The surface covered by the binder ran from the target's N-terminal loop and first strand, across the end of a helix and the largely nonpolar loop after it, to a charged loop beside the C-terminal tail. The target was a FAS1-like dehydratase domain-containing protein from Alcaligenaceae, and the 86-residue minibinder lay against it with two helices.

Target sequence: MSSLLISKWRESFQIEARQLNAYLASVGGGHPVHSSKELAVRAGFKSTPLPGIQIVGAALAVLTRQMAAFPIKLLDVNSNFLHPILPGDEIHLTWLLDPDSVKETRRYIEGQYTAACELDNAIKAATMHIRLRVVVHG

Starting binder: SKRAEFREQFKEFFENARNQLKSLLRLIREAKKKVKESGSKEDKDELAFLLQILKLFFKAFKENYNRLRRRKHKAVREEEAELRRQ

Computed backbone of the complex, before any changes:
């Protein structure tokens, strides 16, 4: 059955150090582990890791751009961060619609998506589960 | 290769767009039927909303297609530059 919700999308992207710094500035700073290489190394990272929520935001932008024509309400976001992602890492993102989650009403089409962010060595670094609605009645 | 990867991504892009358009056209057909049967303001407003969404759909399709083309061009150029260094 056809749907306004896309069934899947794959995209690779990177978040560079400049983008990390811009994110931190926009939120008024963050935990020092994201801005101090010395502290990050002491905590066991190779460099300043990306904040998990920045990764979630970037991943959501990838998905929602594919449905940019439609008004969207994001209802739930759940995420797991399984391995650090560093600035410049290539992130291989896969979004999949759960076809059994699709609910169509007169006013909206709702669905649930899962995502995985994998690094070049196939390490699953993050997962996401979301619920969203495409609004079809003004 | 990057060319092969993007060939698959363009295929996925067009398939998604085709399915979205089919669904949107179905919703528009259903809305037109309601307007013909009832003529109510609510049904007319629903049709108008869906027709605006259709207009935005073609704009978004073009923008997303161009973004995908730019991503491909960059990735292919980077792959070719890396091969020359090897």

All structures and effects on binding were computed from models, and none was measured. Each design was made from the best so far, the parent sequence, and compared with it.

## Design 1: E46Y

With E46Y in the second helix, predicted binding stayed about level with the parent sequence. The glutamate had formed a salt bridge with target R106 and rested against H137. Tyrosine kept the H137 contact and exchanged the bridge for a hydrogen bond to the target's V136 backbone, apparently an even trade. It was not kept.

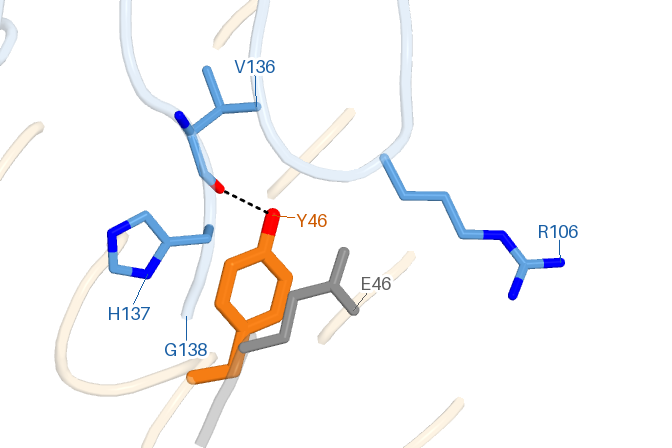
E46Y beside target R106, V136, H137 and G138, with the old side chain gray, the new one orange and target residues blue. Here and below, any dashes link polar atoms that lie close in one sampled model; the text counts only contacts that most of the models share.

## Design 2: Q9L

Binding after Q9L, early in the first helix, was predicted to be much the same. Glutamine had lain against target W9 and hydrogen-bonded to the R10 backbone, whereas leucine simply leaned on R10. That bond seemed dispensable, but with nothing gained, glutamine stayed.

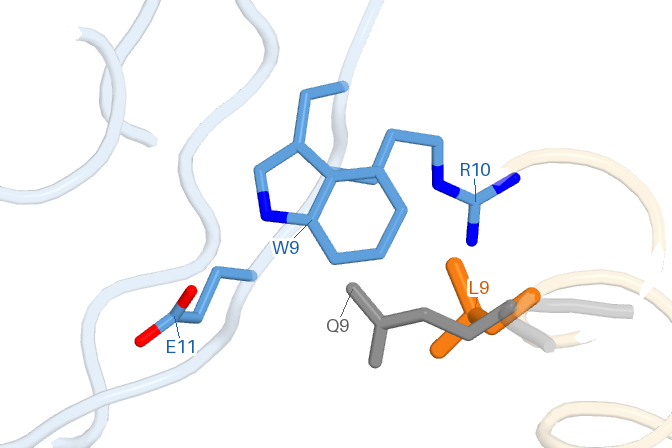
Q9L beside target W9, R10 and E11.

## Design 3: S23W and L56V

Under S23W and L56V, the modelled interface became neither stronger nor weaker. In the first helix, tryptophan kept serine's contacts with target S3 and L4 and reached S2, E104 and I109. In the second, valine met target A69 as leucine had. Binder N16 lost its hydrogen bond and R67 its salt bridge, perhaps offsetting the added packing. Neither change was retained.

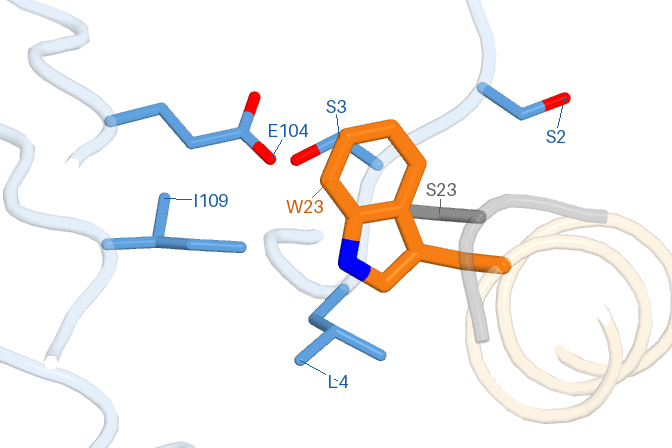
S23W among target S2, S3, L4, E104 and I109.

## Design 4: E12T and N16L

With E12T and N16L, predicted binding deteriorated. Binder E12 had packed against target K8 and W9 and paired with R10, but threonine made no lasting contact. A turn along the helix, leucine still touched target I6 but could not make asparagine's hydrogen bond to the K8 backbone. Either loss could have mattered, and both changes were dropped.

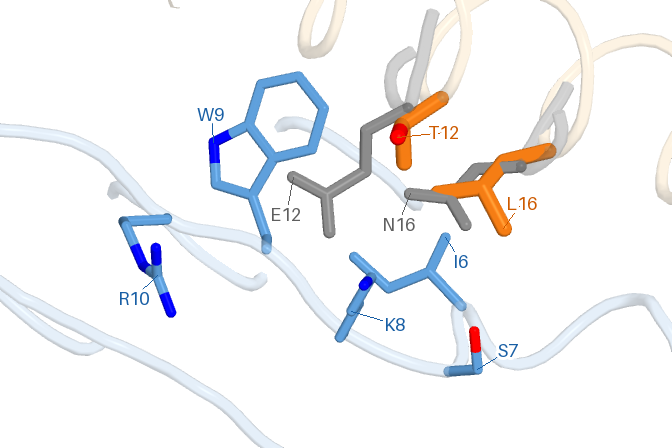
N16L and E12T along target I6 through R10.

## Design 5: F13S and L27E

Computed binding after F13S and L27E was far weaker, and the pair was discarded. Binder F13 had rested on target W9, and L27 on target V136. The variant could not be placed reliably, so its contacts were unknown. Making two hydrophobic points on the first helix polar plausibly removed much of the drive to associate.

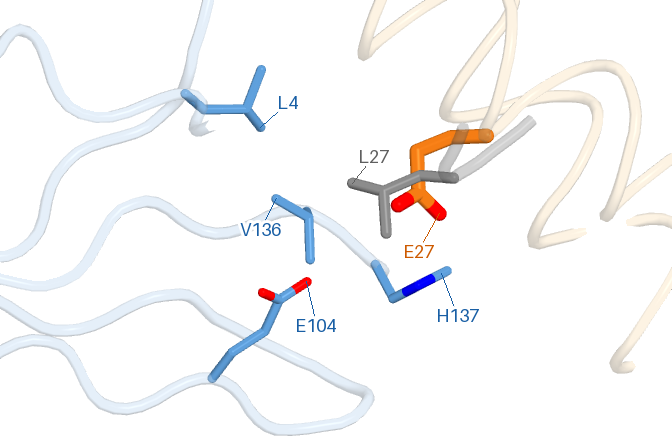
L27E with target L4, E104, V136 and H137.

## Design 6: Q20E and S23A

Under Q20E and S23A, the predicted interface became far weaker, with no dependable binding arrangement, and neither was kept. Binder Q20 had packed against target L4 and I6 and hydrogen-bonded to the L4 and Q66 backbones. Glutamate cannot donate hydrogen bonds and would bring charge among nonpolar groups. That seemed a likelier cause than trimming the serine beside target S3 and L4, although the changes were not separated.

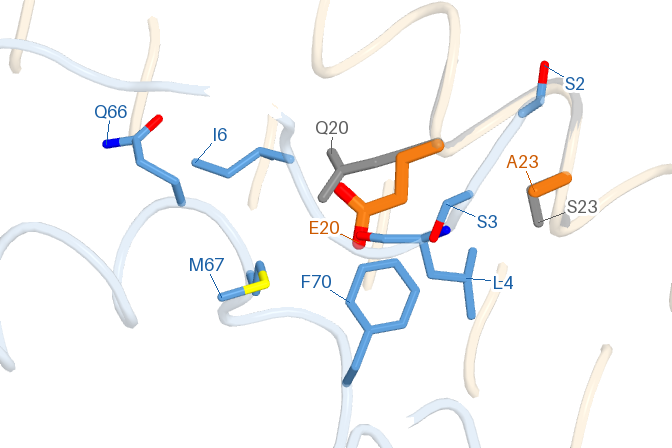
Q20E and S23A laid onto the parent's pose, near target S3, L4, I6 and Q66.

## Design 7: F13L and K22Q

With F13L and K22Q, predicted binding was essentially unchanged, and the parent sequence stood. Leucine preserved the contact with target W9, suggesting that an aromatic ring was unnecessary there. Glutamine hydrogen-bonded to target S2, where lysine had made no stable contact, while binder E46 lost its bridge to target R106.

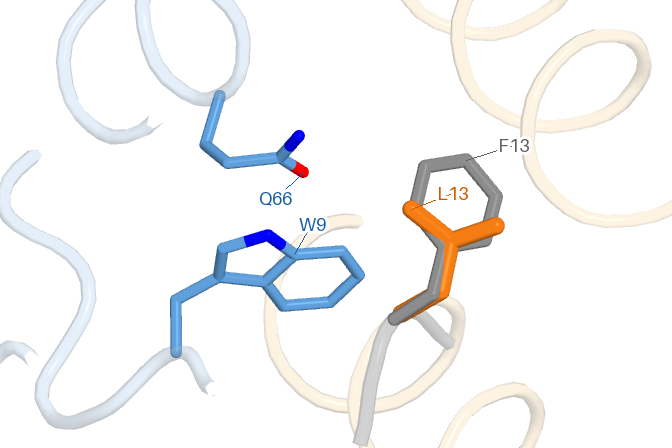
F13L near target W9 and Q66.

## Design 8: N16P and S23R

Binding after N16P and S23R was predicted to be far weaker, and both were rejected. The original residues had engaged target I6 and K8, and S3 and L4, respectively, but the variant gave no trustworthy placement. Proline lacks the backbone NH that a helix needs and probably disturbed the first helix, though arginine may have contributed.

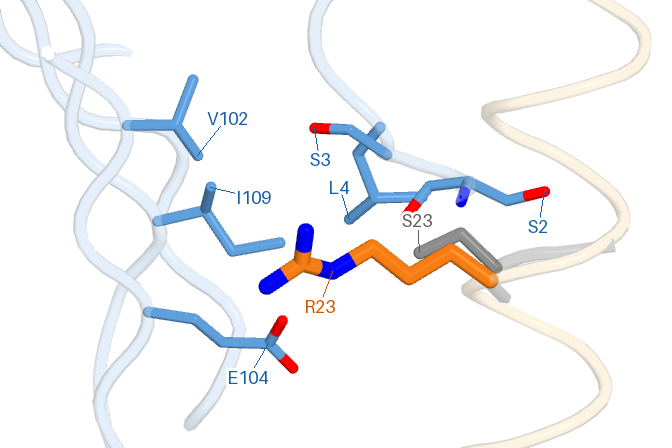
S23R laid onto the parent's pose, near target S3, L4, E104 and I109.

## Design 9: E12W and L24F

Under E12W and L24F, the modelled interface became weaker. Tryptophan lay across target K8, W9 and R10 without the salt bridge. Phenylalanine pressed on target L4 and F70, where leucine had only grazed L4, and binder F49 lost touch with target P71. The generally broader packing did not explain the decline. The pair was set aside.

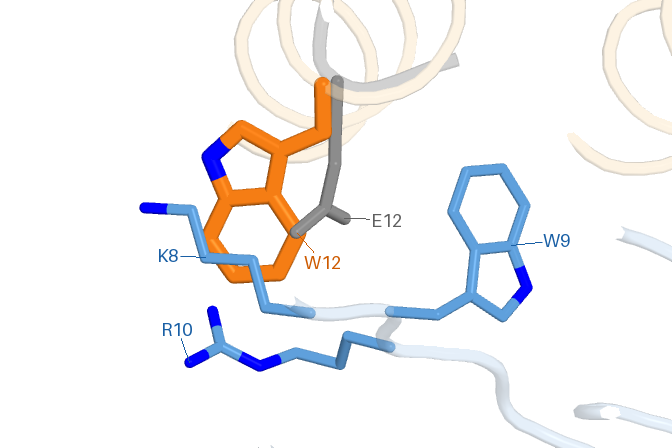
E12W against target K8, W9 and R10.

## Design 10: E42K

With E42K in the second helix, computed binding held about steady. Glutamate had only skimmed target R106 and H137. Lysine put a positive charge near that arginine, perhaps tolerated because the position was peripheral. It was not adopted.

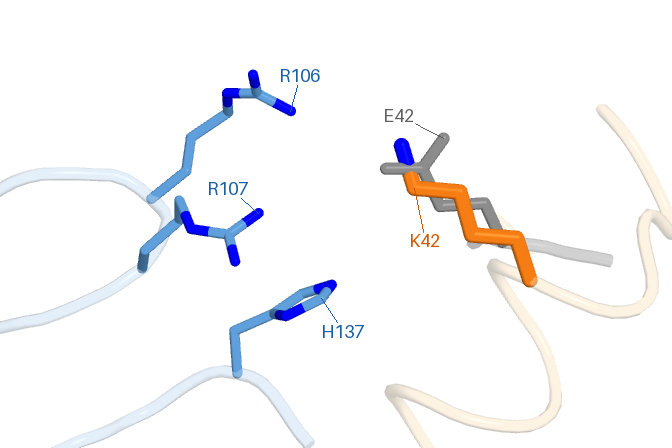
E42K near target R106, R107 and H137.

## Design 11: L27D and N64Q

Predicted binding after L27D and N64Q was weaker, so neither went forward. Aspartate touched target M1 in place of leucine's contact with V136. Glutamine rested on target R65 without asparagine's bond to its backbone, and the binder's N16 hydrogen bond and E46 salt bridge also disappeared. An acid at binder position 27 had again accompanied a decline, consistent with a nonpolar site, though never as a lone change.

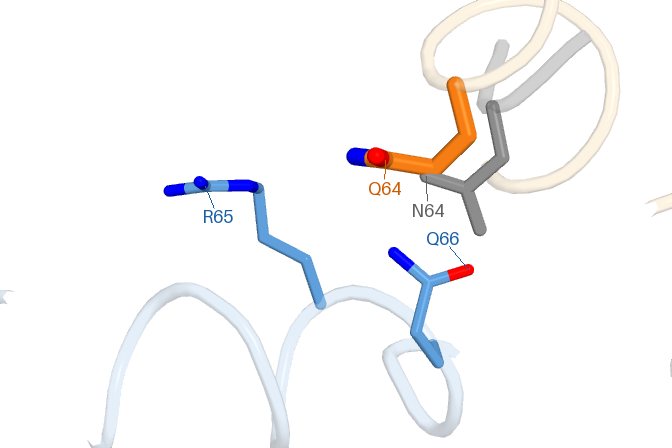
N64Q beside target R65 and Q66.

## Design 12: L50I

Under L50I, the computed interface became no stronger or weaker to speak of. Both isomers just brushed target V136 from the second helix. Binder Q20 and L24 gained packing on target F70, while binder I53 and F57 lost target P71 and A69, respectively. The shifts may have cancelled, and leucine remained.

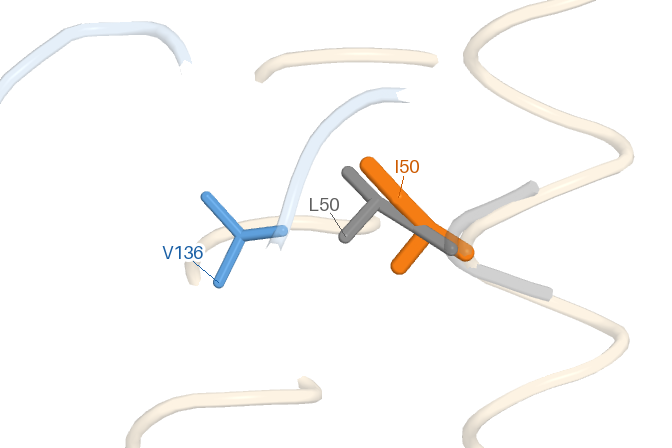
L50I near target V136.

## Design 13: E12L

With E12L, predicted binding improved, and this became the parent sequence. Leucine kept the packing against target K8 and W9 while giving up the bridge to R10. A medium-sized hydrophobe probably suited the lysine's aliphatic stem and the indole ring better than an acid did. Threonine may have been too short and tryptophan too bulky, although each had come with another change.

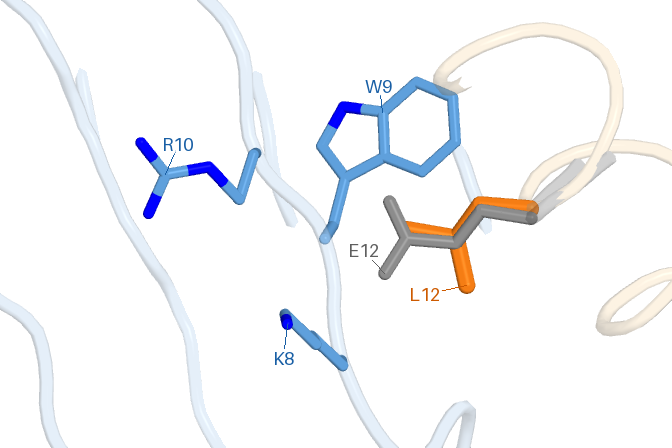
E12L against target K8, W9 and R10.

## Design 14: S23G and I53L

Binding after S23G and I53L was predicted to be stronger, and both were carried forward. Serine had packed against target S2, S3 and L4, a loop that glycine scarcely reached. In the second helix, leucine kept isoleucine's contact with target F70 but not P71. Farther away, binder E42 gained a salt bridge to target R107, while binder E30 approached the like-charged target E104. Local contacts thinned, so the benefit may have come from a small resettling of the binder, attributable to neither change alone.

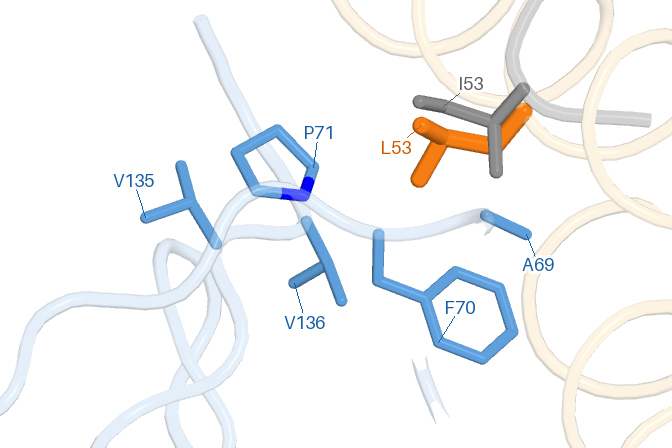
I53L near target A69, F70, P71, V135 and V136.

## Design 15: K34R and E46Q

Under K34R and E46Q, the modelled interface became stronger, and both joined the parent sequence. Arginine, like lysine, sat near the positive target R106, but also packed against it. Glutamine kept the contact with target H137 and replaced the salt bridge with hydrogen bonds to the R106 and V136 backbones. Tyrosine had bonded to target V136 without benefit, so the gain may have reflected the R106 backbone bond, the arginine packing, or both.

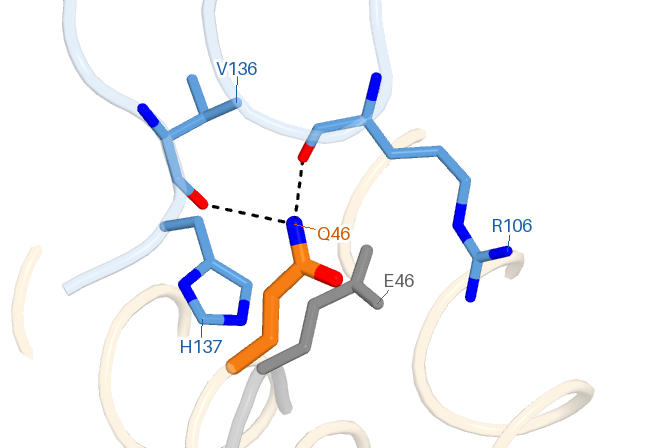
E46Q beside target R106, V136 and H137.

## Design 16: V76I

With V76I, predicted binding remained about that of the parent sequence. Neither side chain made sustained contact with the target from this position late in the second helix, and valine was retained.

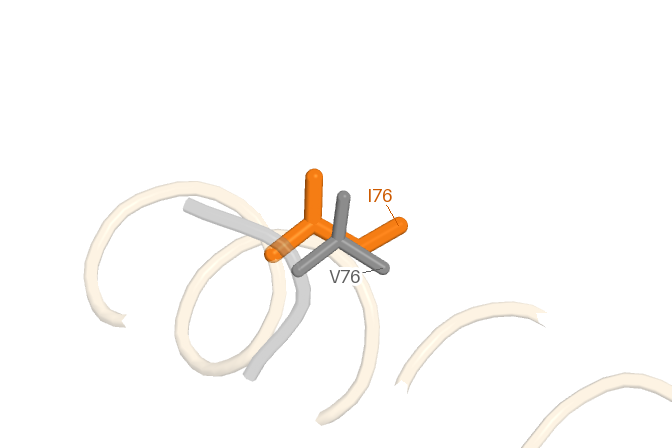
V76I, with no target residue close enough to be drawn.

## The overall best and what the target favored

Design 15 was the best, combining E12L, S23G, K34R, E46Q and I53L. It was predicted to bind far better than the start, with a confidently modelled interface.

Final binder: SKRAEFREQFKLFFENARNQLKGLLRLIREAKKRVKESGSKEDKDQLAFLLQLLKLFFKAFKENYNRLRRRKHKAVREEEAELRRQ

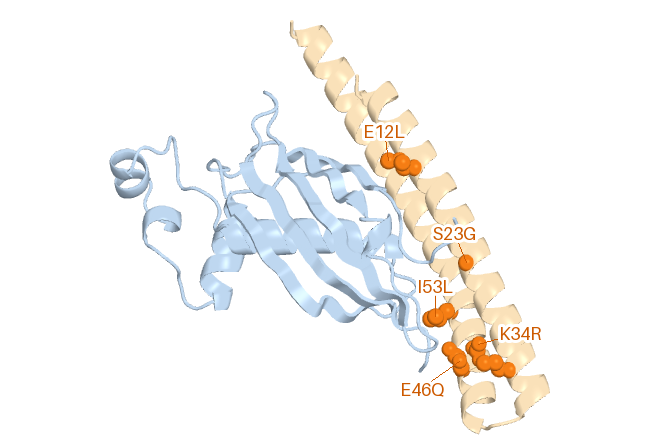
The final complex, with the target pale blue, the binder pale orange and side chains that differ from the start as orange spheres.

Along the binder's first helix, the predictions favored hydrophobic side chains: leucine at 12 and phenylalanine or leucine at 13 against target W9, and leucine at 27 against target L4 and V136. Between them, they favored keeping the amides N16 and Q20, which bonded to the target's backbone. Glycine at binder position 23 did well together with leucine at 53, which lay on target F70.

On the second helix, binder F49 covered the target's P71 and C-terminal tail, leucine or valine at 56 met target A69, and binder R67 and R71 paired with target E11. Around target R106, the preferred combination was a neutral hydrogen-bonding glutamine at binder position 46 with arginine at 34.

The predictions argued against proline at binder position 16, acids at 20 or 27, small polar residues at 12 or 13, and large aromatics at 12 and 24 together, although each warning came from paired changes. Extra contact alone did not reliably help, and a salt bridge could be given up where nonpolar packing or backbone hydrogen bonds suited the surface.